Reshaping a minibinder against a DUF2384 domain

A tryptophan, flanked along its helix by aspartates, was the landmark of this site on the DUF2384 domain-containing protein from Dyella psychrodurans. Its broad ring offered a surface for nonpolar side chains, with negative charge close by.

Target sequence: MHKQPSRFVDIAKDVAEVESLHERSRIKAFEWLETYAPSLAGAALLMCGGRDRAARWMCVKHRMLDGHSAYEALAQGELDQVWDLLIGAGKRT

Starting binder, a 92-residue minibinder: SRERIRREIEKLAEKAKIAAKSPPSESAIRRLRKLMKQLAELMEEVEEEAEEDDEEKRELKKELREVLKRLPDVYREFNERLERRRARRRRR

Predicted structure:
Amino acid sequence: MHKQPSRFVDIAKDVAEVESLHERSRIKAFEWLETYAPSLAGAALLMCGGRDRAARWMCVKHRMLDGHSAYEALAQGELDQVWDLLIGAGKRT
Amino acid sequence: SRERIRREIEKLAEKAKIAAKSPPSESAIRRLRKLMKQLAELMEEVEEEAEEDDEEKRELKKELREVLKRLPDVYREFNERLERRRARRRRR
């Protein structure tokens, strides 16, 4: 009788690899933001209270950005809208 | 009124300049976050002042963004100082 891994073991492993890649991509993206838009990265750090949280926040979809992330809005030239979103987030601090 | 909002923005800008000179502390960080909340409240008032984006509304928003841009440099400096202090306490 052969040992075979559960299909859920393979599925869980695949999901974990995707999540790991996603996390590394968020961290790398935030490093680029710190280089090319340091004031905006600083504002995200201040609002989120931590670098990992700020990196994730930049990737979250927002209704105020028409369902786009902050990075997607920046790619469309909507810098002021991202700043306005960050100001609005200050109510929760 | 827009004149009141402009005066309030100037007050927050002055508080941000003072905060930039403050020694790092947990209370200084709390004051910075309070300023962020006050900025958010003024932005909401600017949005309510007129439905249309006119030149004055855009200028008020720009002034609010400029106040925010000053605060992150102060916060980053405070965090770096606090992290160095935490690292020293962990060493014997």

The binder faced the target with its second and third helices. Each step made one or more substitutions in the parent, the best design so far, and was compared with it. All structures and binding effects described here were computed, and none was measured.

The first step was p.Arg33Met + p.Glu44Asp. In the binder's second helix, Arg33 lay against target Thr93, and Glu44 formed a salt bridge with target Lys91. The variant ranked far worse and could not be placed reliably. The shorter aspartate may have fallen short of the lysine, though losing the arginine could also have mattered.

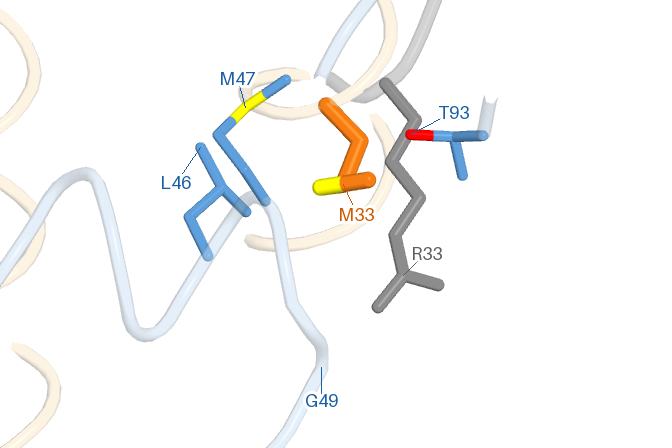
Binder p.Arg33Met near target Leu46, Met47 and Thr93, with the old side chain gray, the new one orange and target residues blue. Dashes in these pictures mark polar contacts in a single prediction; the text counts only contacts that most of the models share.

Next came p.Met43Gln, at a second-helix residue that rested against target Ile87. The modelled interface improved greatly, and this became the parent. Gln43 kept that contact and added hydrogen bonds to the backbone of target Asp84 and Gly88. Glutamine has about the reach of methionine, and its amide probably satisfied backbone groups that methionine could only cover.

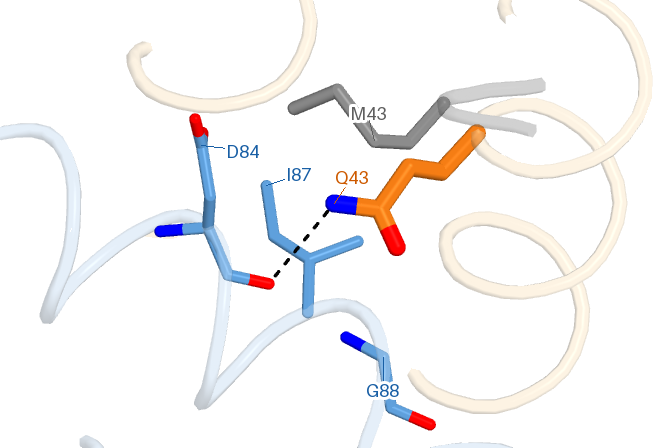
Binder p.Met43Gln with target Asp84, Ile87 and Gly88.

Step three combined p.Leu39Ala + p.Leu68Gln + p.Arg76Ala. Leu39 grazed target Ile87. On the third helix, Leu68 nestled among target Ala43, Trp83, Leu86 and Ile87, while Arg76 hydrogen-bonded to the backbone of target Pro38. This design ranked far worse. The binder shifted, neither alanine held a lasting contact, and Gln68 retained only Trp83 and Ile87. Lost nonpolar packing was a plausible cause.

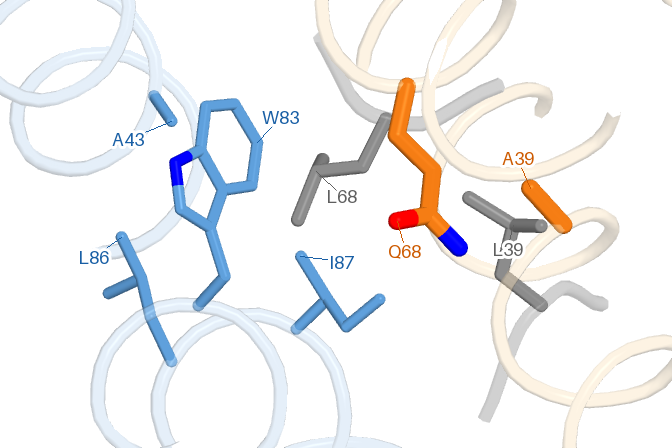
Binder p.Leu68Gln and p.Leu39Ala with target Ala43, Trp83, Leu86 and Ile87.

In p.Lys37Tyr + p.Glu83Ile, the old lysine brushed target Gly90, Lys91 and Thr93, and the glutamate had no lasting partner on the target. The modelled interface deteriorated sharply. Tyr37 leaned on target Lys91 and Ile83 stayed clear, while binder Arg33 and Arg76 lost their hydrogen bonds to target Thr93 and Pro38. The contacts did not reveal which substitution was responsible.

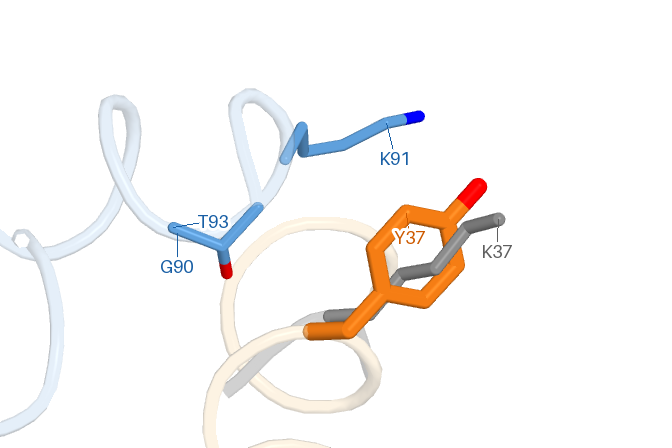
Binder p.Lys37Tyr with target Gly90, Lys91 and Thr93.

The single substitution p.Arg76Phe replaced the arginine that touched and hydrogen-bonded to target Pro38. The ranking was essentially unchanged, so the parent stayed. Phe76 lay across target Glu34, Gly42 and Leu45, apparently trading a hydrogen bond for packing of similar worth.

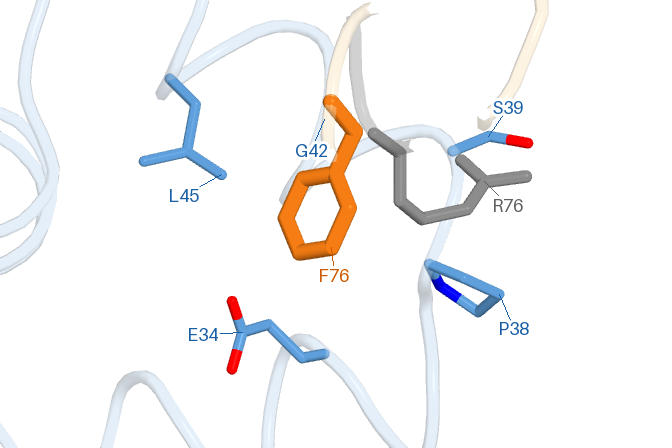
Binder p.Arg76Phe with target Glu34, Pro38, Gly42 and Leu45.

Step six was p.Arg33Met + p.Leu64Lys + p.Asp73Lys. Arg33 had a backbone hydrogen bond with target Thr93, while Leu64 and Asp73 only skimmed target Ile87 and Ser39, respectively. The result ranked far worse, with no dependable binding arrangement. Lysine at 64 may have put charge into a nonpolar environment, but its effect was not isolated.

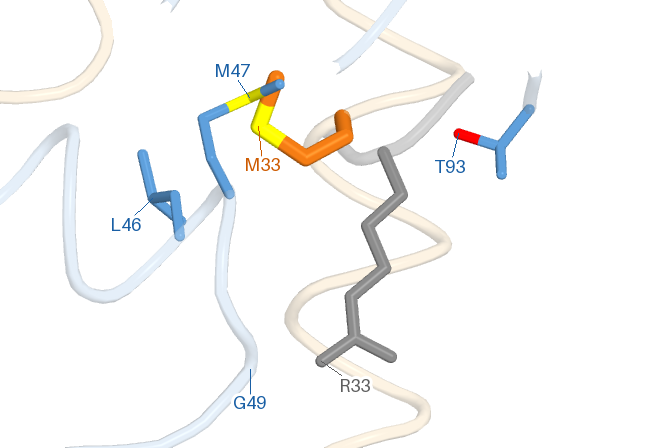
Binder p.Arg33Met with target Leu46, Met47, Gly49 and Thr93.

With p.Arg33His + p.Arg65Glu, position 33 changed alongside a third-helix arginine that lay against target Trp83 and formed salt bridges with Asp80 and Asp84. The modelled interface deteriorated severely, leaving the binder's position uncertain. A glutamate facing those aspartates would be expected to turn attraction into repulsion.

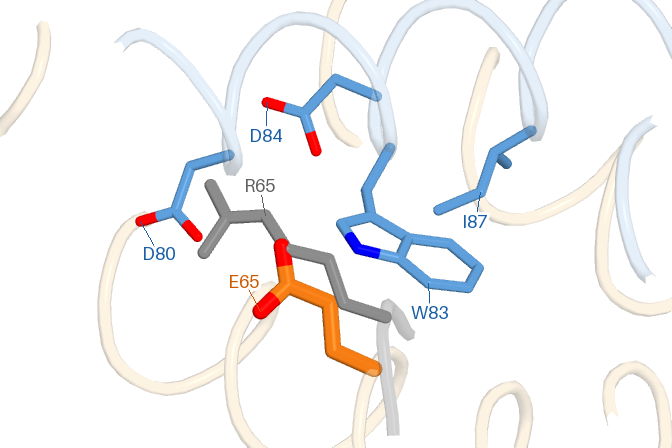
Binder p.Arg65Glu, overlaid on the parent's pose, with target Asp80, Trp83 and Asp84.

Then p.Ala40Val enlarged a small second-helix residue that sat against target Gly88, Gly90 and Lys91. It ranked far worse, and no convincing complex emerged. In this parent, the close approach to the glycines may have left too little room for a branched side chain.

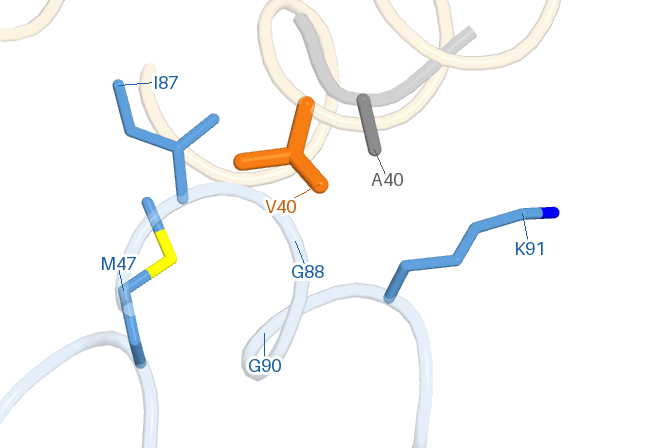
Binder p.Ala40Val with target Gly88, Gly90 and Lys91.

Step nine tried p.Ala40Val + p.Pro72Gly + p.Asp73Leu. Ala40 had the same neighbours as before, Pro72 pressed against target Ser39, Gly42 and Ala43, and Asp73 lightly touched Ser39. The design ranked better, and all three substitutions were carried forward. Val40 met target Gly90 and Lys91, Gly72 made only faint contact, and Leu73 covered target Pro38 and Ser39. Binder Lys37 gained a hydrogen bond to the Thr93 backbone, although Arg33, Gln43 and Arg76 each gave one up. Since valine alone had fared badly, the changes at 72 and 73 perhaps let the helices settle in a way that accommodated it.

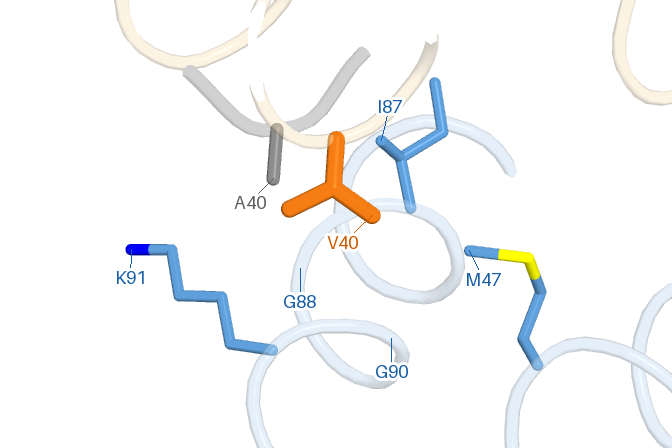
Binder p.Ala40Val with target Ile87, Gly88, Gly90 and Lys91.

On this new parent, p.Leu68Arg + p.Leu71Asp altered neighbouring third-helix leucines. Leu68 contacted target Ala43, Met47, Trp83 and Leu86, and Leu71 touched target Leu46. The modelled interface deteriorated greatly, with no trustworthy placement. Burying charges against such nonpolar partners was probably costly.

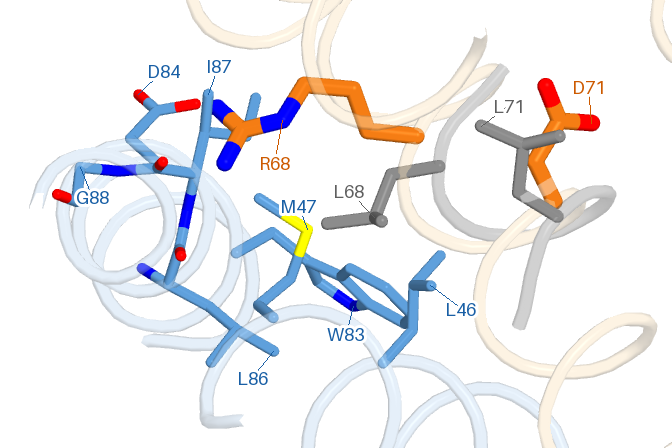
Binder p.Leu68Arg and p.Leu71Asp, overlaid on the parent's pose, with target Leu46, Met47, Trp83 and Leu86.

The following step, p.Leu68Glu, changed only the leucine in that Trp83 pocket. It too ranked far worse and lacked a reliable pose. Together with the glutamine and arginine variants, this suggested that the pocket disfavored polar groups whatever their charge.

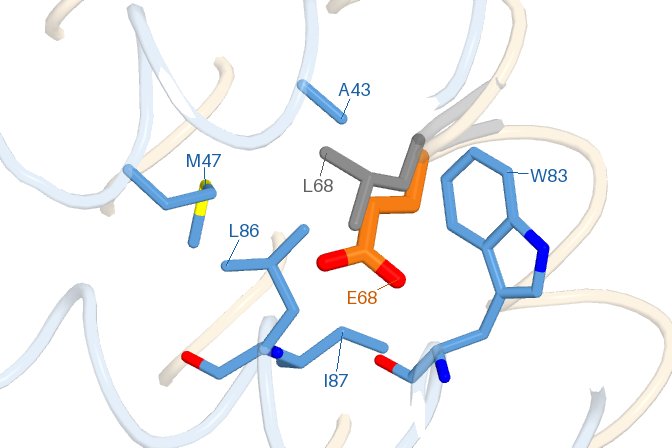
Binder p.Leu68Glu, overlaid on the parent's pose, with target Ala43, Met47, Trp83 and Leu86.

Aromatic rings arrived with p.Arg33Trp + p.Arg65Tyr + p.Lys69Tyr. Arg33 now only grazed target Leu46 and Gly49, Arg65 bridged to target Asp80 and Asp84, and both Arg65 and Lys69 lay against target Trp83. The variant ranked far worse and could not be docked with confidence. Tyrosine could not replace the salt bridges, and the rings may also have crowded the surface.

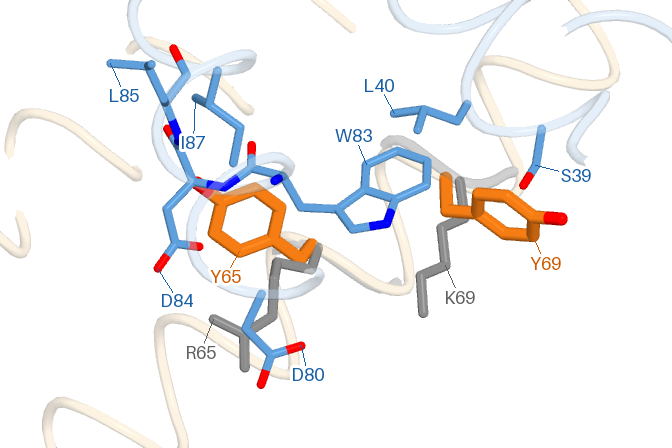
Binder p.Arg65Tyr and p.Lys69Tyr, overlaid on the parent's pose, with target Asp80, Trp83 and Asp84.

Step thirteen was p.Glu44Arg + p.Arg65Phe + p.Leu73Phe. Glu44 paired with target Lys91, Arg65 with the aspartates, and Leu73 covered target Pro38 and Ser39. Again the modelled interface deteriorated sharply, and the pose became uncertain. The likely cost was losing charge pairing on both helices, with Arg44 now facing a like charge.

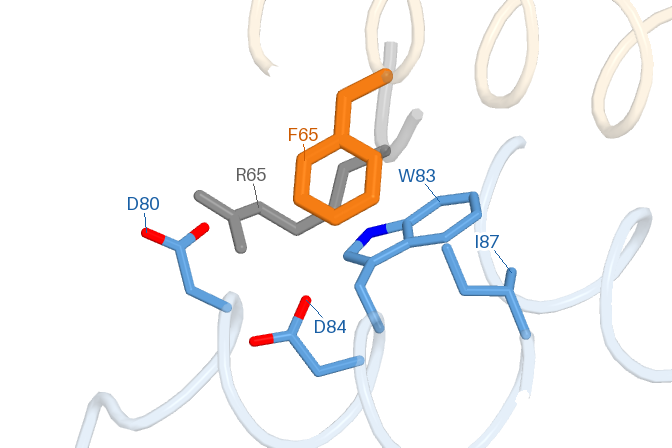
Binder p.Arg65Phe with target Asp80, Trp83 and Asp84.

Next, p.Leu73Ile exchanged the leucine over target Pro38 and Ser39 for its isomer. It ranked about level with the parent and was not kept. Ile73 touched only Ser39, while binder Arg65 gained packing against target Asp84, so this spot seemed to tolerate either shape.

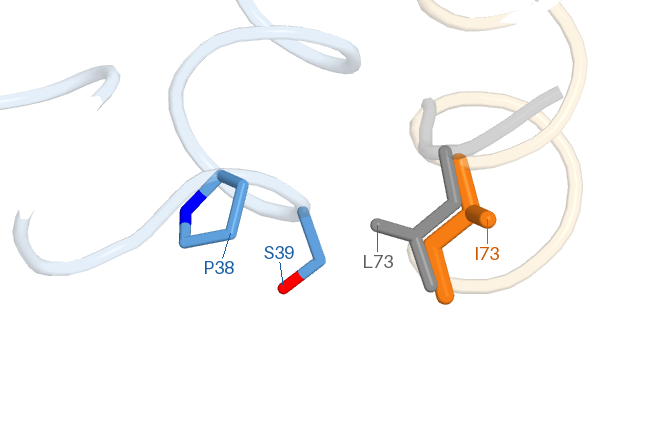
Binder p.Leu73Ile with target Pro38 and Ser39.

That substitution returned in p.Arg33Ala + p.Leu39Val + p.Leu73Ile. Arg33 skimmed target Leu46 and Gly49, Leu39 rested on target Ile87, and Leu73 lay over target Pro38 and Ser39. The combination ranked far worse, without a credible placement. Because Ile73 alone was neutral, suspicion fell on the shortened side chains at 33 and 39.

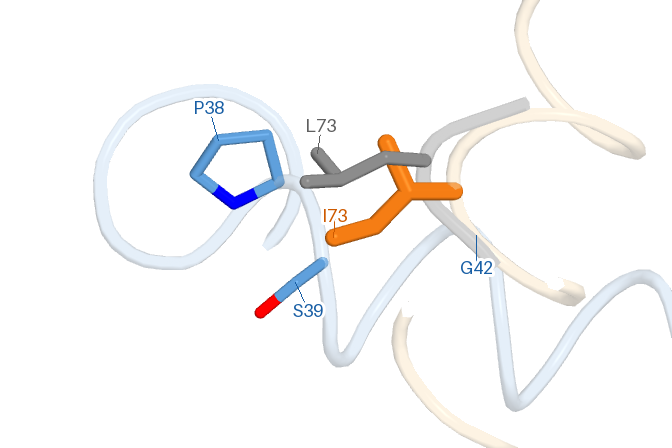
Binder p.Leu73Ile, overlaid on the parent's pose, with target Pro38, Ser39 and Gly42.

Step sixteen joined p.Arg33Lys + p.Arg76Phe. Arg33 made its light contact with target Leu46 and Gly49, and Arg76 lay against target Pro38 and Gly42. The modelled interface improved, and both substitutions were kept. Lys33 just reached Leu46, while Phe76 spread across target Glu34, Pro38 and Gly42. Binder Lys69 gained a backbone hydrogen bond with target Ser39, and Leu71 lost contact with Leu46. Phe76 had been neutral in an earlier parent, so the gain could have come from Lys33, the changed surroundings of the ring, or both.

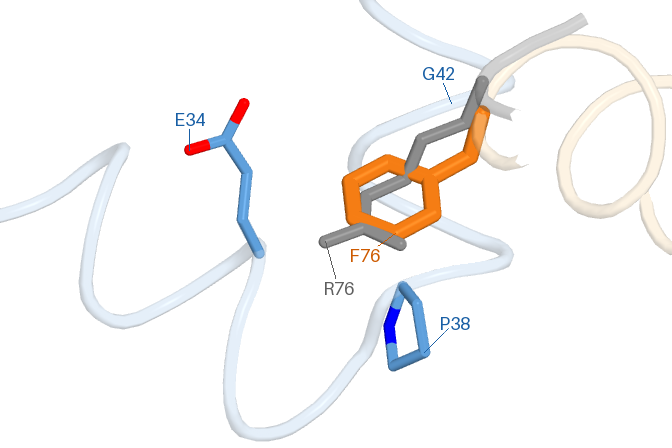
Binder p.Arg76Phe with target Glu34, Pro38 and Gly42.

This was the best design overall. It carried p.Arg33Lys + p.Ala40Val + p.Met43Gln + p.Pro72Gly + p.Asp73Leu + p.Arg76Phe, ranked far better than the start and had a confidently predicted interface.

Final binder: SRERIRREIEKLAEKAKIAAKSPPSESAIRRLKKLMKQLVELQEEVEEEAEEDDEEKRELKKELREVLKRLGLVYFEFNERLERRRARRRRR

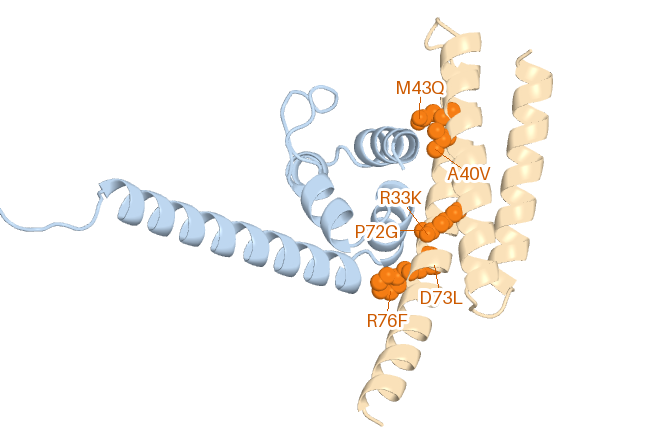
The final complex, with the target pale blue, the binder pale orange and side chains that differ from the start as orange spheres.

The predictions favored a nonpolar centre: binder Leu68 in the pocket beside target Trp83, Leu39 against target Ile87, and Met36 and Tyr75 around target Leu46. Around it they favored matched polar groups, with binder Gln43 reaching the backbone of target Asp84, Arg65 and Lys61 meeting the target's aspartates, and Glu44 opposite target Lys91. Near target Pro38, nonpolar side chains at binder positions 73 and 76 fitted well, while Val40 was favored only in company with Gly72 and Leu73.

The clearest thing to avoid was a polar or charged residue at binder position 68. Removing the positive charge at 33 or 65, shortening Leu39 or replacing Glu44 also accompanied much worse rankings, though always alongside other substitutions.